# Designing against the poxvirus IL-18 binding protein

## The tyrosine face of the target

The binder covers a mostly greasy face of the target: exposed strands carrying tyrosines, isoleucine, leucine and valine, flanked by loops with more of the same. The target is the IL-18 binding protein of a cervidpoxvirus, a secreted decoy that soaks up the host cytokine IL-18. The binder is a 67-residue minibinder, a bundle of three helices.

Everything here, structures and outcomes alike, is computed: a structure prediction model judges how well each variant binds, and nothing is measured at the bench.

Target sequence: MIKGILIFSIIYFTAVYGKNDCVKKRDLVIHVPTKQTEETILECRGTTYFKQYGYVYWIIGDNMLVNQADKNHYSENLQIPTKKTDCYNLPEAYLTLKNITEEMKHTKISCVLVDLKTPLKETIILQNIWDCFNTSSYSLP

Starting binder sequence: GSEELAELMKVLLYYAKNPTIPKKIMKFLVEEALDLIDEEFADEDPDIIKYLKKFVKDIYYEFLANN

Folding the sequences together gives this model.
């Protein structure tokens, strides 16, 4: 009787909680196009194992939200509801840069993943990214 | 369980004081907290549920006032 109860409890637990063990992964990636264009779109992709609590968004400079920034230069598209898989919530946000100035290329641009743990933040400076691509293009034979 | 609600409450309190999160996202987090209270405290005194929900809503109003 006791052995049967223990075995049933283990089977029930694994059927409800332990089926398809998912790695507790949290990640944040910014994709910057290799070329500046008239309308340059940055992509932020988050990954979180918190299926119901996961969002990403953009910050300009130290703490300015995109809706507080100059709308002639910055706009944001938040993908809500977020895409979900069996293991993960995969939030996405797009930042559109228009009429990019030299000042904008040297301004910090950040994406933040908010879930139930300490937020993840990735920061770029466009000039540094585009300088890297240009250097790589000069290495052709 | 109650650990999940506690962590979510910490997130809400942080952003109420430091409103560097889009209103749309904050609203979704608040709505999730209200739903979680209903789920976790379904068997509790309704006055406790009402109090907790009022507390969460007051955090959201503070966020809006600071934003």
């Amino acid at each position: 009787m006791i052995k049967g109860i223990l075995i049933f409890s283990i089977i029930y637990f694994t059927a409800v909680y332990g089926k398809n063990d998912c790695v507790k992964k949290r990640d944040l990636v910014i994709h910057v196009p290799t070329k500046q264009t008239e309308e340059t779109i940055l992509e932020c992709r988050g990954t979180t194992y918190f299926k119901q609590y996961g969002y990403v968004y953009w910050i300009i400079g130290d703490n300015m939200l995109v809706n507080q920034a100059d709308k002639n230069h910055y706009s944001e598209n938040l993908q809500i509801p977020t895409k979900k898989t069996d293991c993960y919530n995969l939030p996405e946000a797009y930042l559109t840069l228009k009429n990019i100035t030299e000042e904008m290329k040297h301004t910090k641009i950040s994406c933040v993943l908010v879930d139930l743990k300490t937020p993840l933040k990735e920061t770029i400076i466009l000039q540094n990214i585009w300088d890297c691509f240009n250097t790589s293009s000069y290495s052709l034979p | 369980g109650s650990e999940e609600l506690a962590e979510l409450m910490k997130v809400l309190l942080y952003y109420a004081k430091n409103p560097t999160i889009p209103k749309k996202i904050m609203k979704f987090l608040v709505e999730e907290a209200l739903d979680l209270i209903d789920e976790e405290f379904a068997d509790e005194d309704p006055d406790i549920i009402k109090y907790l929900k009022k507390f969460v809503k007051d955090i959201y109003y503070e966020f809006l006032a600071n934003n």

In the starting model, helix 1 of the binder places L8 on the target's Y53 and L116, and Y15 on V114 with a hydrogen bond to Y57. The loop after helix 1 (T20, I21, P22) covers the target's Y57, V114 and L65. Helix 2 lays K24, I25, F28, L29 and E32 along Y53, Y55, Y57, L78 and I80. Helix 3 sits behind, away from the target.

Each step tries mutations on the template, the best design so far.

## Helix 2 and the loop before it

After F to H at position 28 and V to A at position 30, the binder is predicted to show parity in affinity with the template, which stays as it is. Binder residue 28 sits on helix 2 against the target's Y55 and I80, and H28 keeps both contacts. Position 30 touches nothing on the target before or after. The hydrogen bond from the binder's Y15 to Y57 disappears, at no visible cost. Histidine is still a flat ring, which may be why it can stand in for phenylalanine.

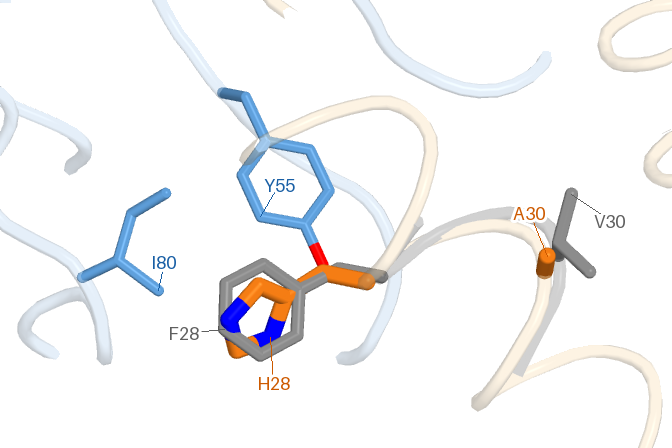
F to H at position 28 and V to A at position 30, beside the target's Y55 and I80, with the old side chains gray, the new ones orange and the target's residues blue. The close-ups each come from a single predicted structure, whose polar contacts are dashed; a bond that most other predictions lack is treated as absent in the text.

T to P at position 20 and F to R at position 55, on the target: a probable improvement, by prediction, and the pair enters the template. T20, in the loop, offers only a backbone hydrogen bond to the target's Y57. P20 keeps that bond and adds packing on I59, N63 and L65. R55, on helix 3, meets nothing on the target, as F55 did before it. The new contacts all come from P20, probably because its ring is greasier than threonine's side chain, but the two mutations are not tested apart.

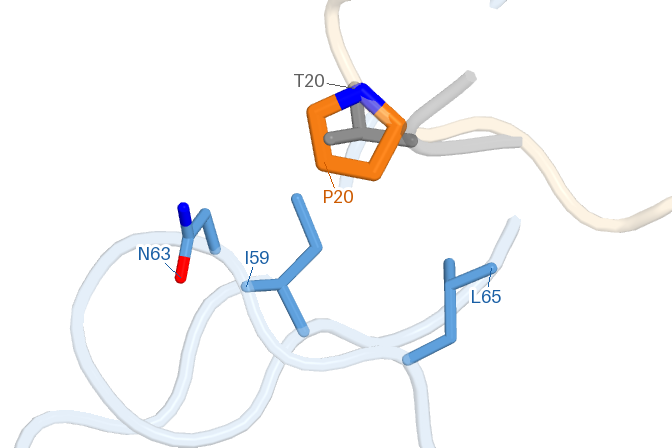
T to P at position 20, near the target's I59, N63 and L65.

Once P to M at position 22 and E to L at position 32 are considered, binding to the target is expected to decrease greatly relative to the template, which is kept. In the template, the loop's P22 packs on the target's Y57 and L65, and E32, on helix 2, lies against Y53. The model finds no reliable placement for the variant, so there are no new contacts to compare. One plausible cause is the loss of proline's rigidity in the loop; another is the loss of charge at position 32.

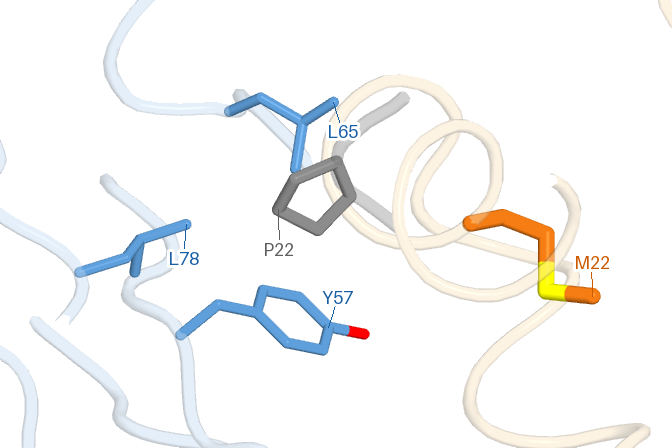
P to M at position 22, with the variant laid onto the earlier design's pose, near the target's Y57, L65 and L78.

Upon F to Q at position 28 and Y to K at position 61, the complex with the target is predicted to form more readily, and both mutations join the template. Q28 rests on the target's Y55 and I80 just as F28 did. K61, on helix 3, is clear of the target, as Y61 was. Elsewhere, P22 now also reaches L78, and E32 also packs on Y55. Glutamine may suit a spot at the edge of the greasy patch, where part of the side chain can face water, though the pair's gain can't be assigned to either mutation.

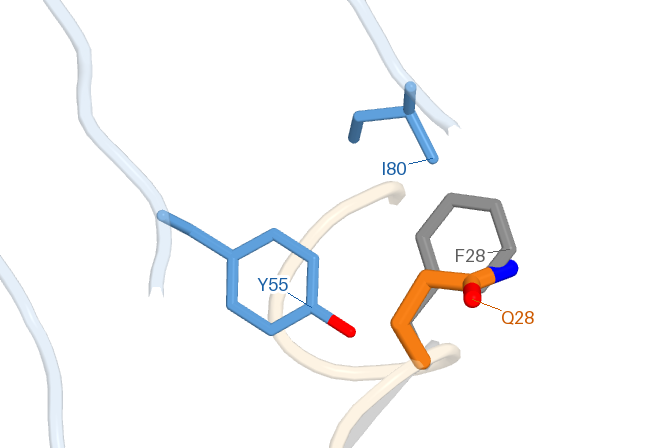
F to Q at position 28, beside the target's Y55 and I80.

The complex formed by the target and the binder bearing I to V at position 21 and P to F at position 22 is likely much looser than with the template, by prediction, so the template stands. I21 packs on the target's Y57 and V114, and P22 on Y57, L65 and L78. The variant has no dependable pose. Valine is smaller than isoleucine and phenylalanine much bulkier than proline, so the loop probably fits less well, but the step doesn't say which change matters more.

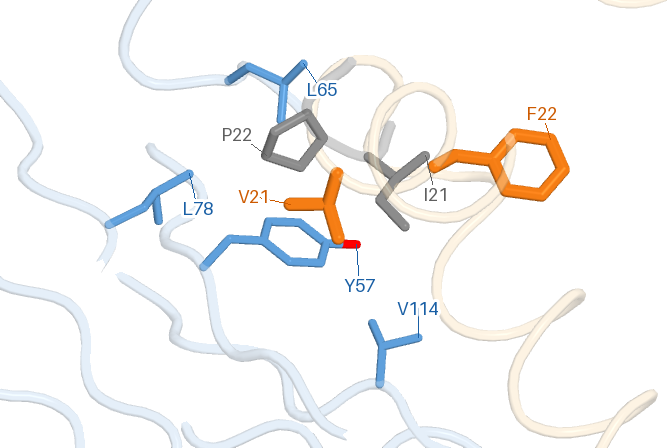
I to V at position 21 and P to F at position 22, with the variant laid onto the earlier design's pose, near the target's Y57, L65, L78 and V114.

## The helix ends at Y53 and the loop at Y57

Modeling suggests that, upon E to I at position 4 and L to R at position 29, the binder loses much of its affinity for the target; the template is unchanged. E4, near the start of helix 1, packs on the target's Y53 and hydrogen-bonds to it. I4 packs on Y53 and L116 but can't make that bond. On helix 2, R29 keeps L29's packing on Y55 and adds a side-chain hydrogen bond to the backbone of Y53. Contacts alone don't account for so large a drop; placing a charge where a greasy side chain sat may contribute.

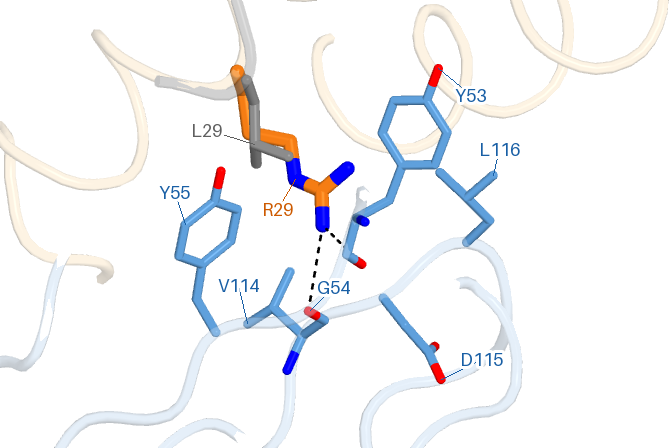
L to R at position 29, among the target's Y53, G54, Y55, V114, D115 and L116.

After L to F at position 8 and I to K at position 21, the binder is predicted to show a large loss in affinity relative to the template, which carries on. L8 packs on the target's Y53 and L116; I21 packs on Y57 and V114. No trustworthy pose emerges for the variant. Lysine's charge is a poor match for the greasy surroundings of I21, a likely reason, though the bulkier F8 may also play a part.

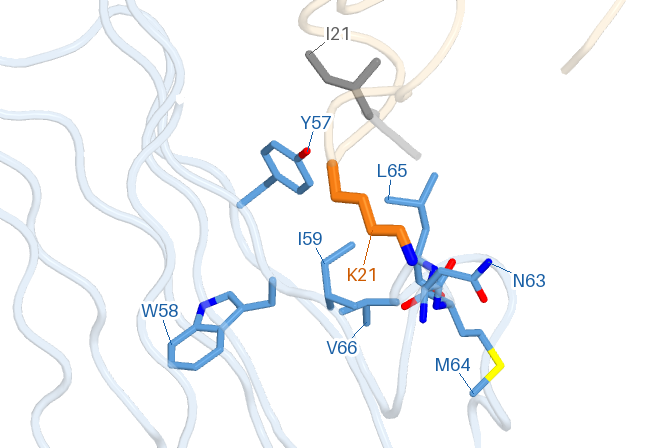
I to K at position 21, with the variant laid onto the earlier design's pose, near the target's Y57, W58, I59, N63, M64, L65 and V66.

Y to F at position 15 and P to V at position 22, on the target: a probable severe impairment, by prediction, and the template holds. Y15 packs on the target's V114, and P22 on Y57, L65 and L78. Here the binder shifts to a different pose, in which neither F15 nor V22 has a steady contact. P20 also leaves I59, I21 leaves V114 and I25 leaves L78. Valine lacks proline's ring, so the loop may no longer be held in shape.

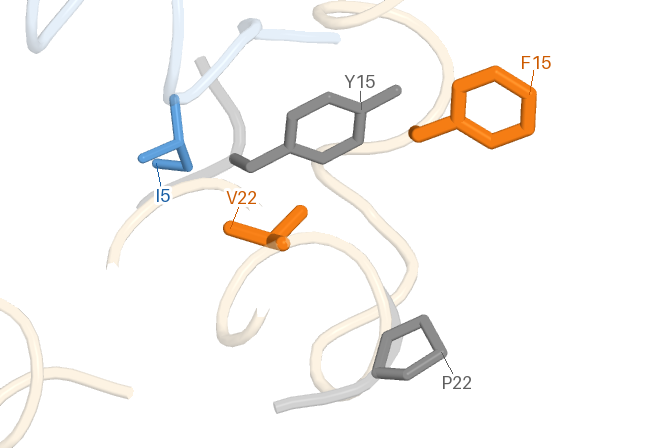
P to V at position 22 and Y to F at position 15, with the old binder laid onto the new pose, near the target's I5.

Once L to K at position 29 and E to R at position 32 are considered, binding to the target is expected to decrease greatly relative to the template, which remains. L29 packs on the target's Y55. E32 packs on Y53 and Y55 and hydrogen-bonds to Y55. With the variant, the model can't place the binder with any certainty. Two positive charges replace a greasy residue and a negative one, a drastic change of character for this stretch of helix 2.

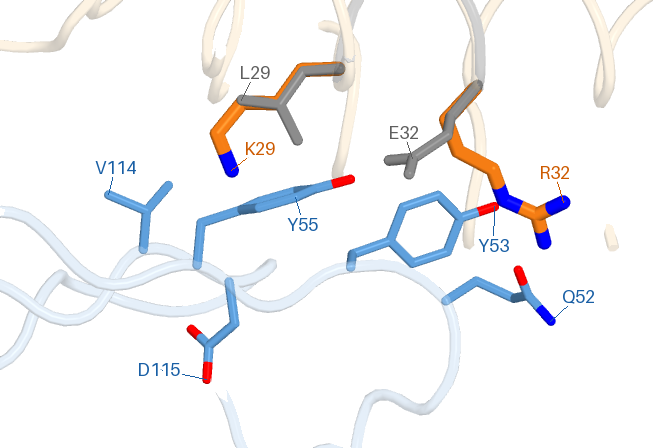
E to R at position 32 and L to K at position 29, with the variant laid onto the earlier design's pose, near the target's Q52, Y53, Y55, V114 and D115.

Upon E to Y at position 4 and P to S at position 22, the complex with the target is predicted to form far less readily, and the template is retained. E4 packs on the target's Y53 and hydrogen-bonds to it; P22 covers Y57, L65 and L78. The predicted pose is too uncertain to read contacts from. Serine is small, polar and more flexible than proline, so it probably serves this greasy spot poorly, while the effect of Y4 can't be separated.

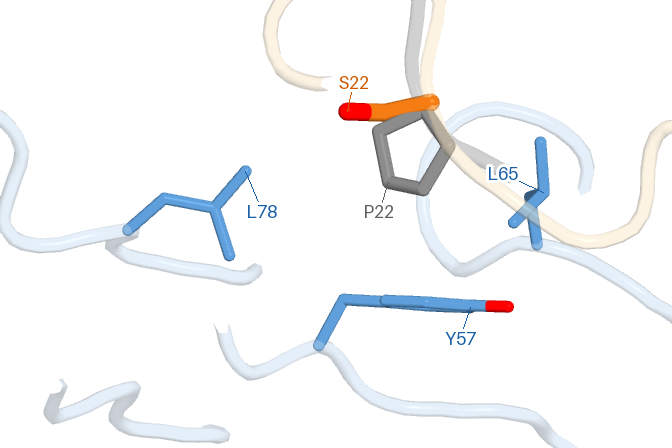
P to S at position 22, with the variant laid onto the earlier design's pose, near the target's Y57, L65 and L78.

## The loop between V114 and L65

The complex formed by the target and the binder bearing I to M at position 21 and L to I at position 36 is likely looser than with the template, by prediction, and the template stays. M21 still packs on the target's V114 but lets go of Y57. Position 36, at the far end of helix 2, only grazes Y53 with either residue. E32 also loses its packing on Y55. Methionine's floppier chain may fill the space by Y57 less well than isoleucine.

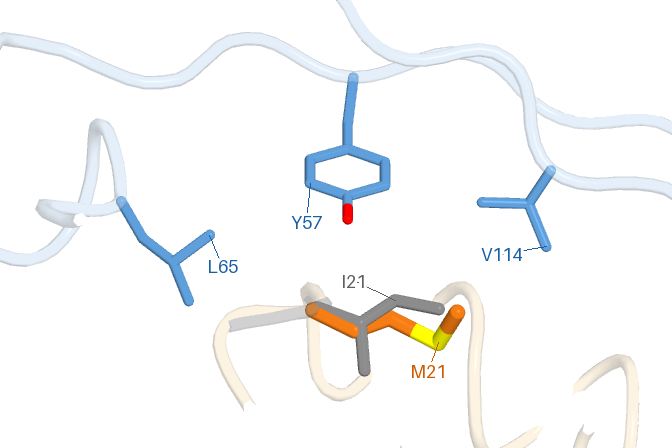
I to M at position 21, near the target's Y57, L65 and V114.

Modeling suggests that, upon P to I at position 20 and N to Q at position 67, the binder gains affinity for the target, and the pair goes into the template. I20 keeps the backbone hydrogen bond to the target's Y57 and the packing on I59 and N63, but gives up L65. Q67, at the tail end of the chain, now lightly brushes L65, where N67 had no contact. The contact list hardly explains the gain, beyond isoleucine being another greasy residue among greasy neighbors.

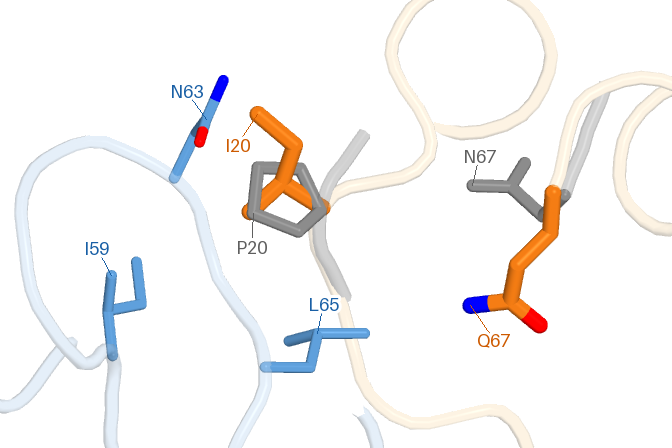
P to I at position 20 and N to Q at position 67, near the target's I59, N63 and L65.

After Y to F at position 15 and P to R at position 22, the binder is predicted to show a large loss in affinity relative to the template, which is kept. Y15 packs on the target's V114 and P22 on Y57, L65 and L78; the variant yields no pose worth trusting. Arginine brings length and charge to a compact, greasy contact, a likely source of trouble, though F15 changes at the same time.

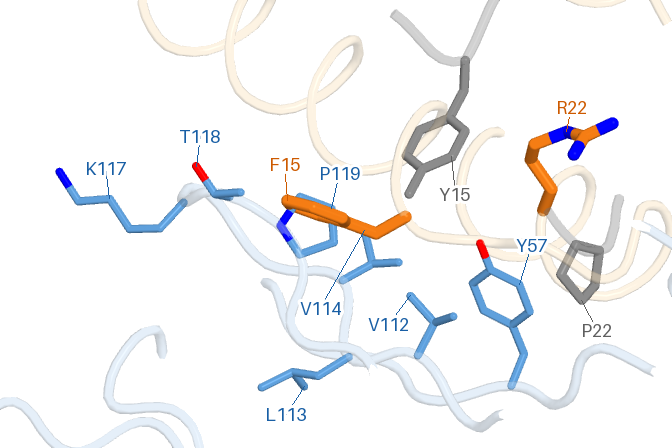
Y to F at position 15 and P to R at position 22, with the variant laid onto the earlier design's pose, near the target's Y57, V112, L113, V114, K117, T118 and P119.

P to L at position 22 and I to Y at position 25, on the target: a probable severe impairment, by prediction, so the template is unchanged. I25, on helix 2, packs on the target's Y55, Y57 and L78, next to P22's contacts on Y57, L65 and L78. The model again can't settle on a placement. Leucine is greasy like proline but not rigid, and tyrosine is much larger than isoleucine, so either could disturb the fit.

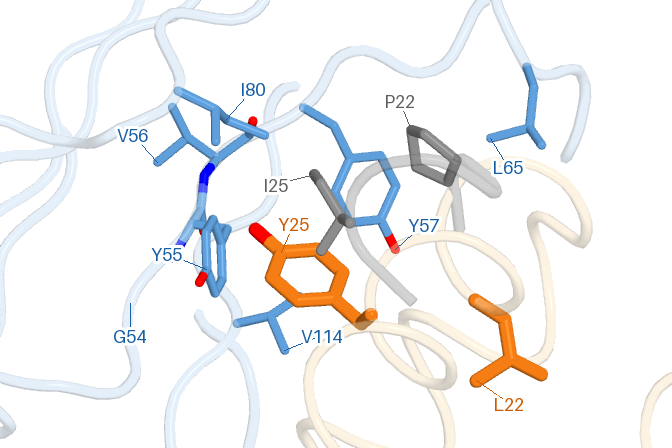
I to Y at position 25 and P to L at position 22, with the variant laid onto the earlier design's pose, near the target's G54, Y55, V56, Y57, L65, I80 and V114.

## The rim at Y53, Y55 and I80

Once L to M at position 8 and E to F at position 32 are considered, binding to the target is expected to decrease relative to the template, which holds its place. M8 keeps the packing on the target's Y53 and L116. F32 packs on Q52, Y53 and Y55, but the hydrogen bond from E32 to Y55 is gone, and E7 loses its contact with L116. Phenylalanine can't replace that bond, which may outweigh its extra packing.

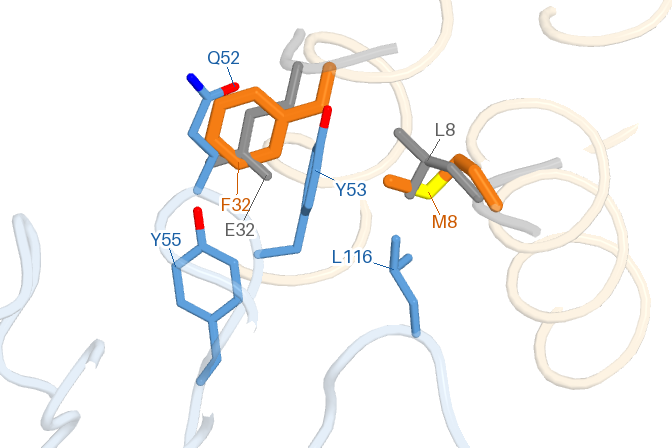
E to F at position 32 and L to M at position 8, near the target's Q52, Y53, Y55 and L116.

Upon K to L at position 24 and Q to R at position 28, the complex with the target is predicted to form as readily as with the template, which is left alone. L24 packs on the target's I80 as K24 does, and R28 packs on Y55 and I80 as Q28 does. With the contacts intact, parity is no surprise: these side chains seem to need reach more than a particular charge.

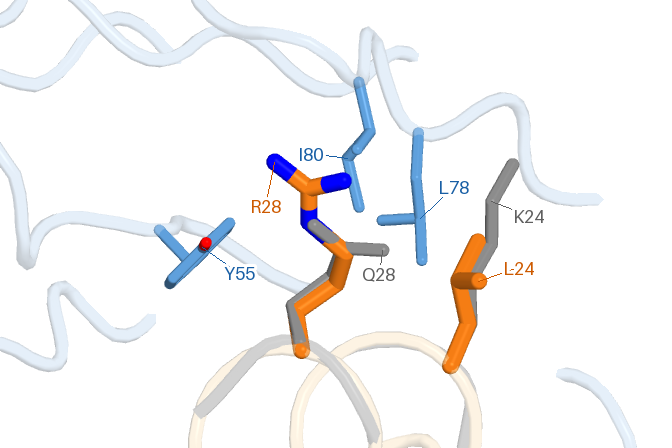
Q to R at position 28 and K to L at position 24, near the target's Y55, L78 and I80.

The complex formed by the target and the binder bearing K to E at position 24 and E to Q at position 32 is likely no different from the template's, by prediction, and the template stays. E24 loses the packing on the target's I80 and just grazes L78. Q32 keeps the hydrogen bond to Y55 and the packing on Y53, drops the packing on Y55, and adds a side-chain hydrogen bond to the backbone of Q52. Glutamine is polar like glutamate, which may be what this position needs.

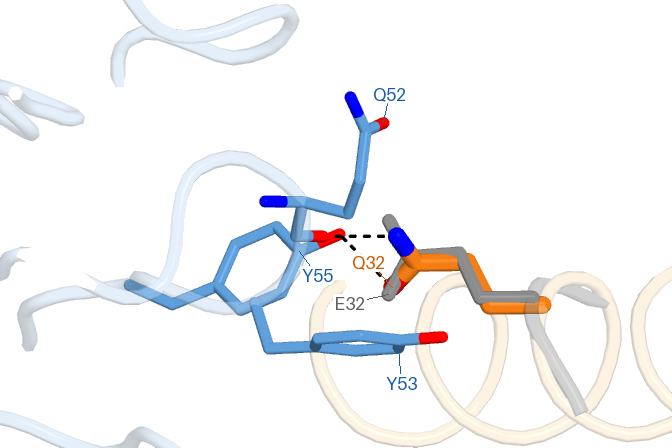
E to Q at position 32, near the target's Q52, Y53 and Y55.

Modeling suggests that, upon E to D at position 32 and K to E at position 50, the binder retains its affinity for the target, and the template doesn't change. D32 still packs on the target's Y53 and hydrogen-bonds to Y55, though it no longer packs on Y55. Position 50, on helix 3, is out of contact either way. Y15 regains its hydrogen bond to Y57, while E4 loses its contacts with Y53 and V11 its contact with L116. These gains and losses may roughly cancel.

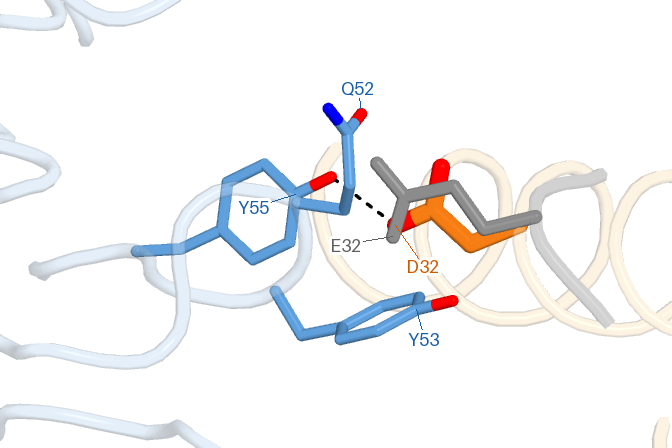
E to D at position 32, near the target's Q52, Y53 and Y55.

## The complex as a whole

The best design is therefore the template with I20, Q28, R55, K61 and Q67, predicted to bind far better than the starting binder.

Final binder sequence: GSEELAELMKVLLYYAKNPIIPKKIMKQLVEEALDLIDEEFADEDPDIIKYLKKRVKDIYKEFLANQ

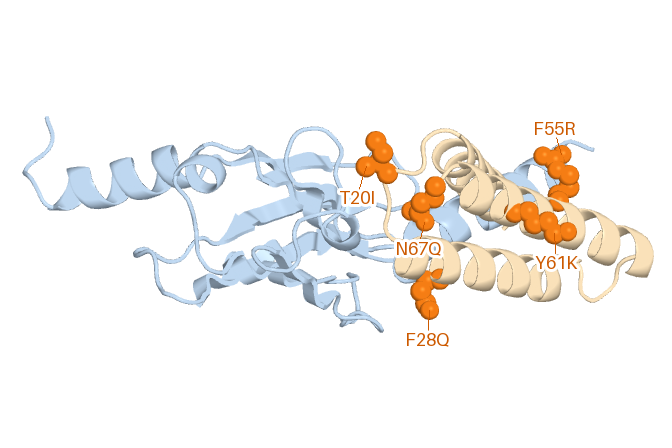
The whole final complex, with the target pale blue, the binder pale orange and the side chains that differ from the start as orange spheres.

## What this target wants from a binder

The predictions favor a greasy core with a polar rim. At the center, the binder's loop and the start of helix 2 cover the target's Y57, L65, L78 and V114. P22 looks the least replaceable: M, F, V, S, R and L all come with large predicted losses, although always alongside a second mutation. A compact, rigid residue seems to be wanted there. I21 also looks best left alone, since V, K and M all fare worse in their pairs. Position 20 favors a greasy side chain, with P and then I each arriving in a pair that improves the prediction.

On helix 2, the predictions favor keeping I25 and L29 greasy against the tyrosines; K and R at position 29 both accompany large losses. Position 32 favors a polar side chain that can hydrogen-bond to Y55: E, Q and D hold level, while L, F and R sit in losing pairs. Positions 24 and 28, near I80, are forgiving, and Q28 arrives with a gain.

On helix 1, L8 and E4 meet Y53, and their replacements appear only in losing pairs, so keeping them is the cautious choice. Y15 is less certain, because F15 is only ever tried together with a change at P22. Above all, the predictions advise against putting charge or extra bulk into the loop's greasy contacts.